Substitutions in a nanobody against a DUF4878 domain-containing protein

The target was a DUF4878 domain-containing protein from Bacteroidota.

Target sequence: MTKRIFSIFLIALVFISCNNNEKPTTAIDTGRLFIRTTLDGNFTDAEPLLYKDTINIELFDSYKNFYNSHISEADKKSYKESDYTINKYQDLNDSTAVINYSNSYMKKPMEVKIIRDKGEWKIDFKHTSAGNTSN

Starting nanobody, numbered sequentially along the chain: QVQLQESGGGLVQAGGSLRLSCKASGISGQFAMTTWYRQAPGKERELVALIINPLPPYTVDSVKGRFTISRDNVQNTVYLEMNNLKPEDTAVYYCNALDSDDKRKYWGQGTQVTVSS

A model of the two together, with the target as the first chain:
Amino acid sequence: MTKRIFSIFLIALVFISCNNNEKPTTAIDTGRLFIRTTLDGNFTDAEPLLYKDTINIELFDSYKNFYNSHISEADKKSYKESDYTINKYQDLNDSTAVINYSNSYMKKPMEVKIIRDKGEWKIDFKHTSAGNTSN
Amino acid sequence: QVQLQESGGGLVQAGGSLRLSCKASGISGQFAMTTWYRQAPGKERELVALIINPLPPYTVDSVKGRFTISRDNVQNTVYLEMNNLKPEDTAVYYCNALDSDDKRKYWGQGTQVTVSS
């Protein structure tokens, strides 16, 4: 009797978590969503996660245009099917975090910087710099 | 003053290899995006490869499997490794980079790659 109640409660929590209308509330979940949506080529869902300064917008638009114009369907499929691993997560302070991650297609480490803006966590795309960063 | 300098071009026989370098100096931040372009005689400049972290780097279909873009953030240098070169790869190769701190795009002067039959 108690095991079935627990199972039903877990299913209900999963359904609530699948509601895509809500924004991520933590830096790490913001970073995870950005990584997944960009691997999927889902720029509609990725772009709202950006901290909207001129550089971030220009860089992201340049990558969208490159992705749509130059990446083959085979490579798009490979990115979409890839997994990722978070190698390291750092809270630098109350308003800044960094994720180091690798995807299973490229396998090289990359960094995502996440900043707090007006109570929300946003991707500071311009500072997701070298990609090969542990040096 | 930020400067980009390409190097590593030259004359090579078909099937050969070259490694191009794009070294940055005077940069205050890091390059957020680096792109290789090429321009063959009588043709428009075309994109060859892009590296923009945190997104996967990519090469265009015409050079896929032969060219690899990579980055060395210690030396502030981006590389284009070119293998199995073909005469149609003959072009001037340019790097372009955006400095994350000053919000400006910079171009190198170009390096000539000539692939003989």

All structures and binding outcomes were computed predictions rather than measurements.

Step 1. Substitution: L50W, in CDR2. Predicted verdict: destabilizing for binding. Binder Leu50 had rested against target Phe66, whereas the tryptophan variant could not be placed reliably on the target. The indole was probably too large for this space. The starting design remained the current lead.

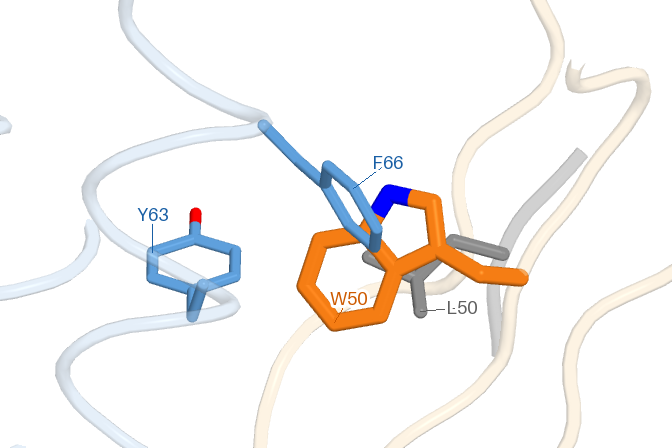
L50W, with the old side chain in gray, the new one in orange, and target Tyr63 and Phe66 in blue. Only one of the repeated predictions is pictured each time, with dashes for its possible hydrogen bonds; the discussion ignores those that don't recur across predictions.

Step 2. According to the structural model, L98I in CDR3 left binding essentially unaffected. Binder Leu98 had touched target Ile55 and Leu59, while isoleucine kept only Leu59. The pose shifted, and binder Asn73 gained a hydrogen bond to the backbone of target Ala130, possibly offsetting the loss. The substitution was not kept.

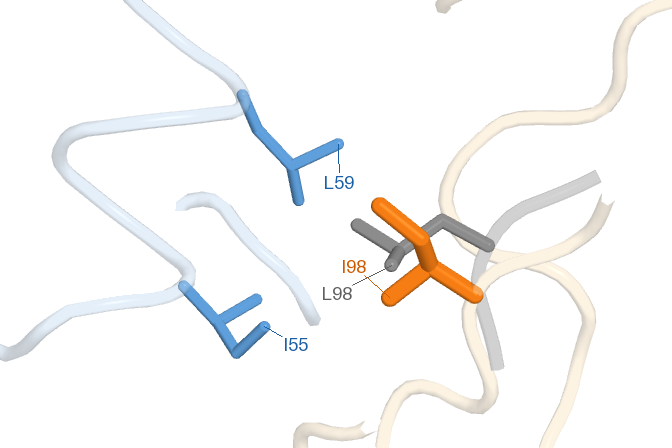
L98I beside target Ile55 and Leu59.

Step 3. Together, I52Y, L55M and Y58S in CDR2 were predicted to be unfavorable for binding. Binder Ile52 and Leu55 had shared target Tyr63 and Phe125, and binder Tyr58 had covered target Phe66 and Ile71. No dependable pose emerged for the variant. The hydrophobic fit may have been disrupted, but no single substitution could be blamed, and all were dropped.

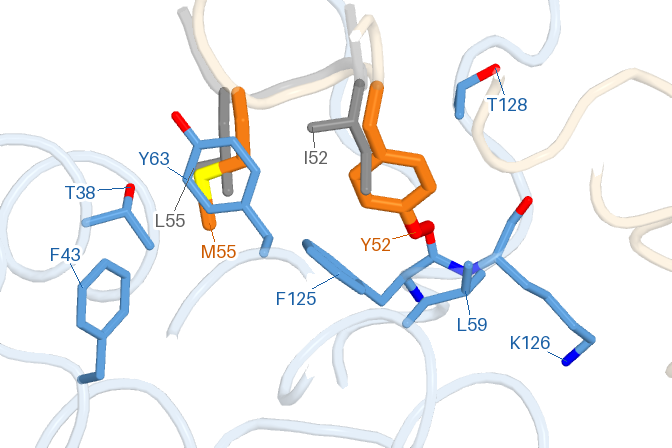
L55M and I52Y among target Thr38, Leu59, Tyr63 and Phe125.

Step 4. Relative to the current lead, P54W in CDR2 seemed to disfavor complex formation in the model. Binder Pro54 had nestled against target Val112, Phe125 and Thr128. With tryptophan, the placement of the nanobody became uncertain, suggesting that the site suited proline's compact ring or its restraint of the backbone. Proline stayed.

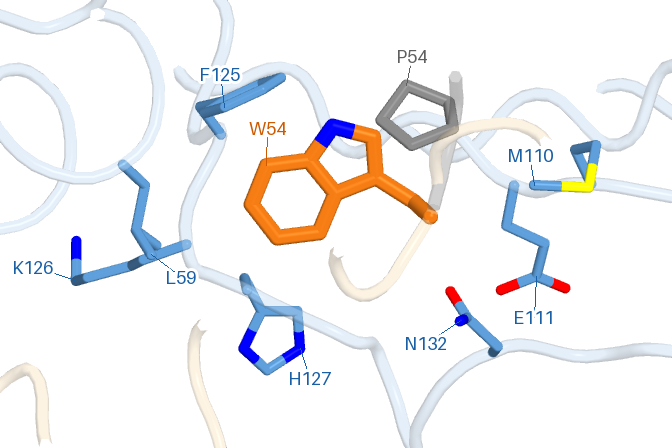
P54W near target Met110, Phe125, Lys126 and His127.

Step 5. The K105R variant, altered in CDR3, was expected to bind about as strongly as the current lead. Binder Lys105 had formed a salt bridge with target Glu58, but arginine found no lasting partner despite its matching charge. In the shifted pose, gains such as a hydrogen bond from binder Gln30 to target Asn132 perhaps balanced lost packing on target Lys126 and Thr128. Lysine was retained.

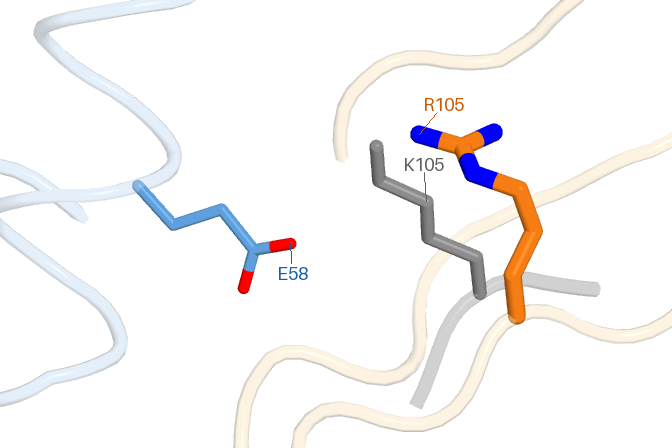
K105R with target Glu58.

Step 6. The modelled interface for K103E in CDR3 was better than that of the current lead. Both side chains lay against target Ile55, and glutamate sat near the like charge of target Asp53, so the local contacts did not explain the gain. It may have come from a shift in pose, in which the backbone of binder Pro54 hydrogen-bonded to target Tyr79 and binder Leu55 reached target Tyr67 and Ile71. K103E was carried forward.

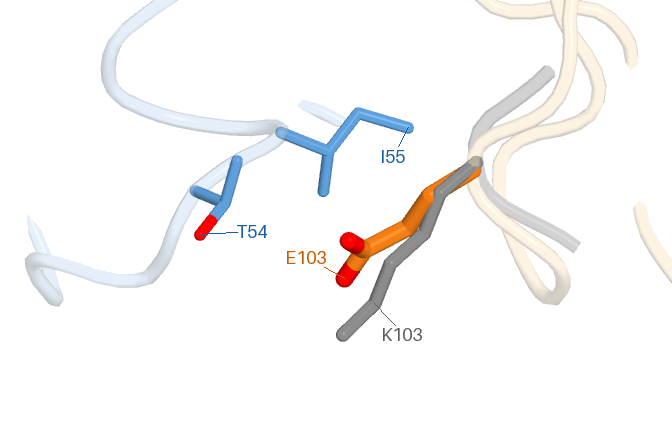
K103E beside target Thr54 and Ile55.

Step 7. Substitutions: Y58G in CDR2, with S100A and K105H in CDR3. Predicted verdict: strongly stabilizing for binding. Glycine gave up the tyrosine's packing on target Phe66 and His70 and its hydrogen bond to the latter. Alanine lay against target Lys126, as serine had. Histidine hydrogen-bonded to target Glu58, which the lysine had no longer held in the current lead. Binder Ile52 also gained target Phe125 and binder Val60 gained target His70, while contacts with target Ser62 and Ile71 were lost. The new bond and a reseated CDR2 may both have helped, but their contributions could not be separated. All three substitutions were kept.

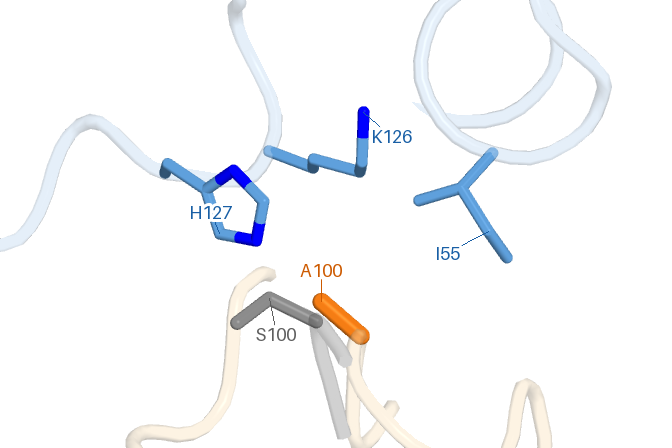
S100A with target Ile55, Lys126 and His127.

Step 8. According to the structural model, L55I in CDR2 with D101E and E103D in CDR3 greatly decreased binding. Binder residue 55 kept target Tyr63 and Phe125 but lost Thr38. Either acid at binder position 101 only grazed target His127. Binder Asp103 still touched target Ile55 but lay near the like charge of target Glu58. Poorer packing and repulsion were both plausible causes, and the set was discarded.

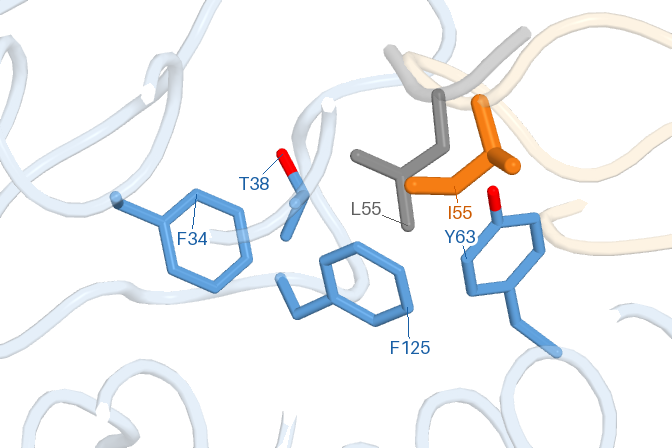
L55I among target Phe34, Thr38, Tyr63 and Phe125.

Step 9. E103L was computed to be unfavorable for binding. Leucine preserved the contact with target Ile55, but binder His105 lost its hydrogen bond to target Glu58, and binder Met33 came away from target Leu59. Although leucine was a natural partner for isoleucine, it apparently disturbed other parts of the interface. Glutamate stayed.

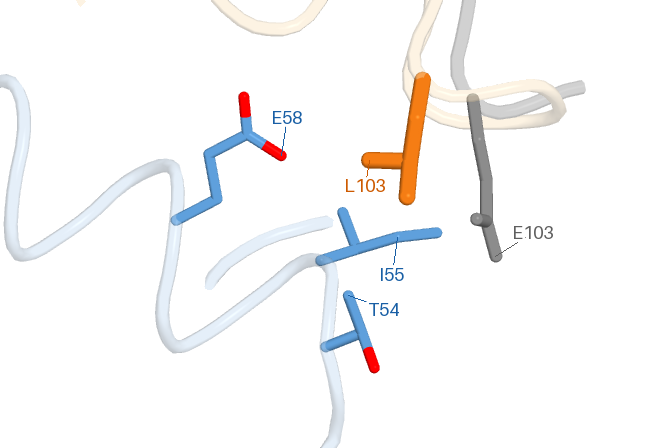
E103L near target Thr54, Ile55 and Glu58.

Step 10. Relative to the current lead, L55I alone seemed to sharply disfavor complex formation in the model. Leucine had touched target Thr38, Tyr63 and Phe125, whereas isoleucine touched Tyr63 and Phe66. Binder Ile52 also lost target Tyr63. Branching next to the backbone probably fitted this aromatic pocket poorly, which could have been enough to account for step 8. Leucine was retained.

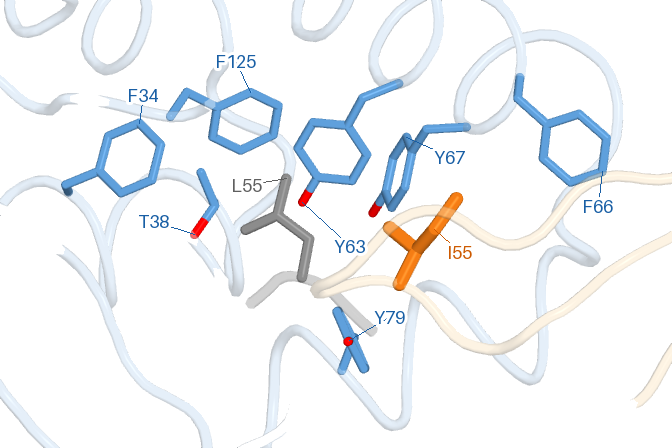
L55I with target Thr38, Tyr63, Phe66 and Phe125.

Step 11. The variant carrying P54Q and T59W in CDR2 and A100W in CDR3 was predicted to bind far less strongly than the current lead. Binder Pro54 had packed among target Tyr101, Met110, Val112, Phe125 and Thr128, with a backbone hydrogen bond to that tyrosine. Binder Thr59 had only skimmed target Phe66 and His70, and binder Ala100 had met target Lys126. The variant gave no trustworthy pose. Either the loss of proline or the added bulk could have been responsible, and nothing was kept.

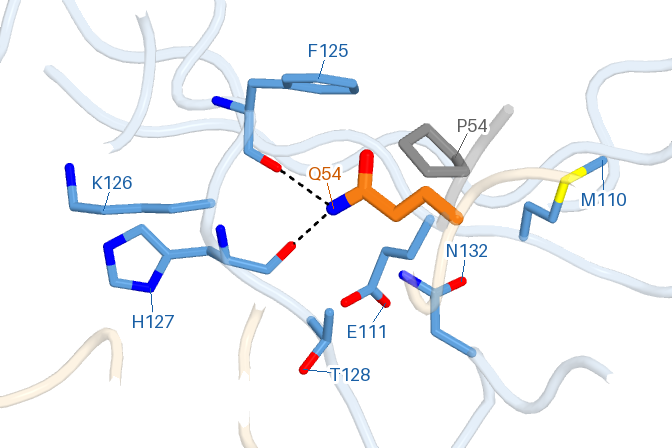
P54Q near target Met110, Phe125 and Thr128.

Step 12. The modelled interface for P56I in CDR2 was much worse than that of the current lead. Binder Pro56 had lain against target Leu39, Tyr79 and Met106, its backbone hydrogen-bonded to target Tyr63. Isoleucine merely packed against that last tyrosine, and binder Ile52 lost target Leu59. The proline ring probably held the loop in a shape that supported these contacts, and it was retained.

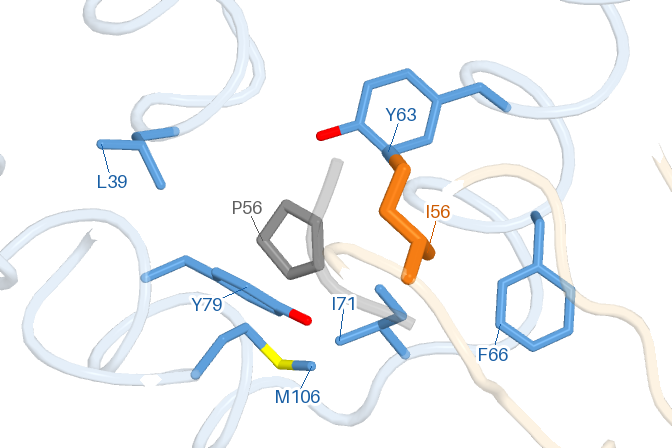
P56I among target Leu39, Tyr63, Tyr79 and Met106.

Step 13. Substitution: D101E alone. Predicted verdict: neutral for binding. Both acids only brushed target His127, so the extra methylene apparently had little to act on. This made D101E an unlikely cause of the decline in step 8. The current lead was unchanged.

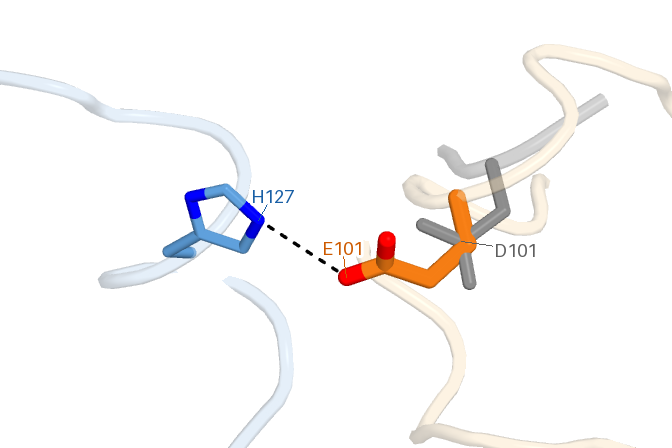
D101E beside target His127.

Step 14. According to the structural model, N53S in CDR2 increased binding. Asparagine had leaned on target Met110. Serine instead sat against target Ser129 and Asn132, hydrogen-bonding to Asn132 and, through its own backbone, to Ser129. Further hydrogen bonds joined the backbone of binder Ala32 to target Ser129, and binder Asp101 to target His127. The shorter side chain probably let this polar stretch of the target settle closer. N53S was carried forward.

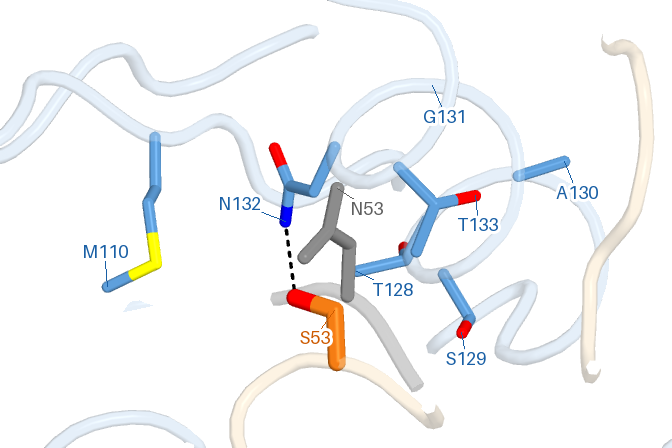
N53S with target Met110, Ser129 and Asn132.

Step 15. L55F was predicted to be unfavorable for binding. In the current lead, binder Leu55 touched only target Tyr63. Phenylalanine added target Thr38 and Phe125, and binder Ile52 gained target Ser62, but binder Ser53 lost its backbone hydrogen bond to target Ser129. The larger ring may have displaced the loop at a cost that outweighed the extra packing. Leucine stayed.

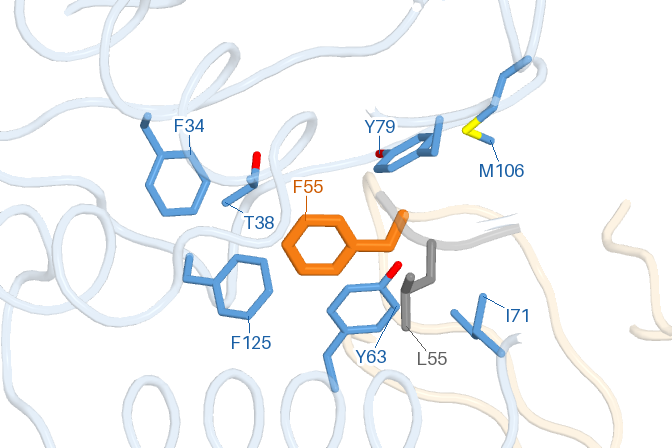
L55F among target Thr38, Tyr63, Tyr79 and Phe125.

The best design was that of step 14, which carried N53S, Y58G, S100A, K103E and K105H. It was predicted to bind far better than the starting nanobody, with a confidently modelled interface.

Final sequence: QVQLQESGGGLVQAGGSLRLSCKASGISGQFAMTTWYRQAPGKERELVALIISPLPPGTVDSVKGRFTISRDNVQNTVYLEMNNLKPEDTAVYYCNALDADDERHYWGQGTQVTVSS

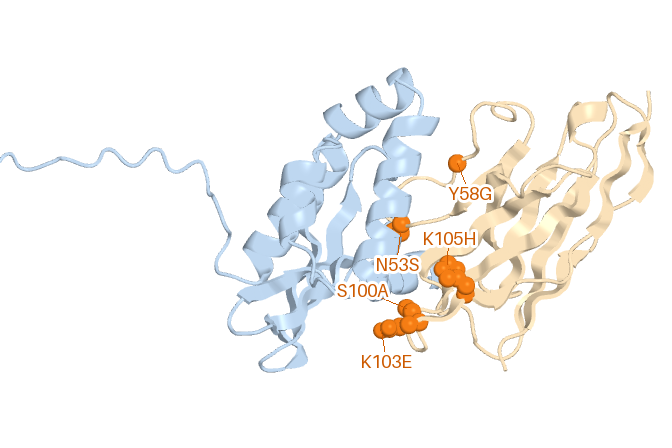
The final complex, with the target in pale blue, the binder in pale orange and the side chains that differ from the start as orange spheres.

The predictions favored a compact hydrophobic CDR2, with binder Ile52, Pro54 and Leu55 gathered around target Tyr63, binder Pro56 against target Tyr79, Tyr105 and Met106, and binder Leu50 on target Phe66. Beside this core, they favored a small hydrogen-bonding serine at binder position 53, facing target Ser129 and Asn132. Glutamate at binder position 103 did better than lysine or leucine, although its own contacts did not show why. Binder Gly58, Ala100 and His105 were favored as a group, with the histidine bonding to target Glu58.

The predictions argued against tryptophan at binder positions 50 and 54, isoleucine at 55 and 56, and phenylalanine at 55, while the conservative swaps L98I, D101E and K105R brought no gain. Overall, the target appeared to reward a preserved CDR2 shape and well-placed hydrogen bonds more than added hydrophobic bulk.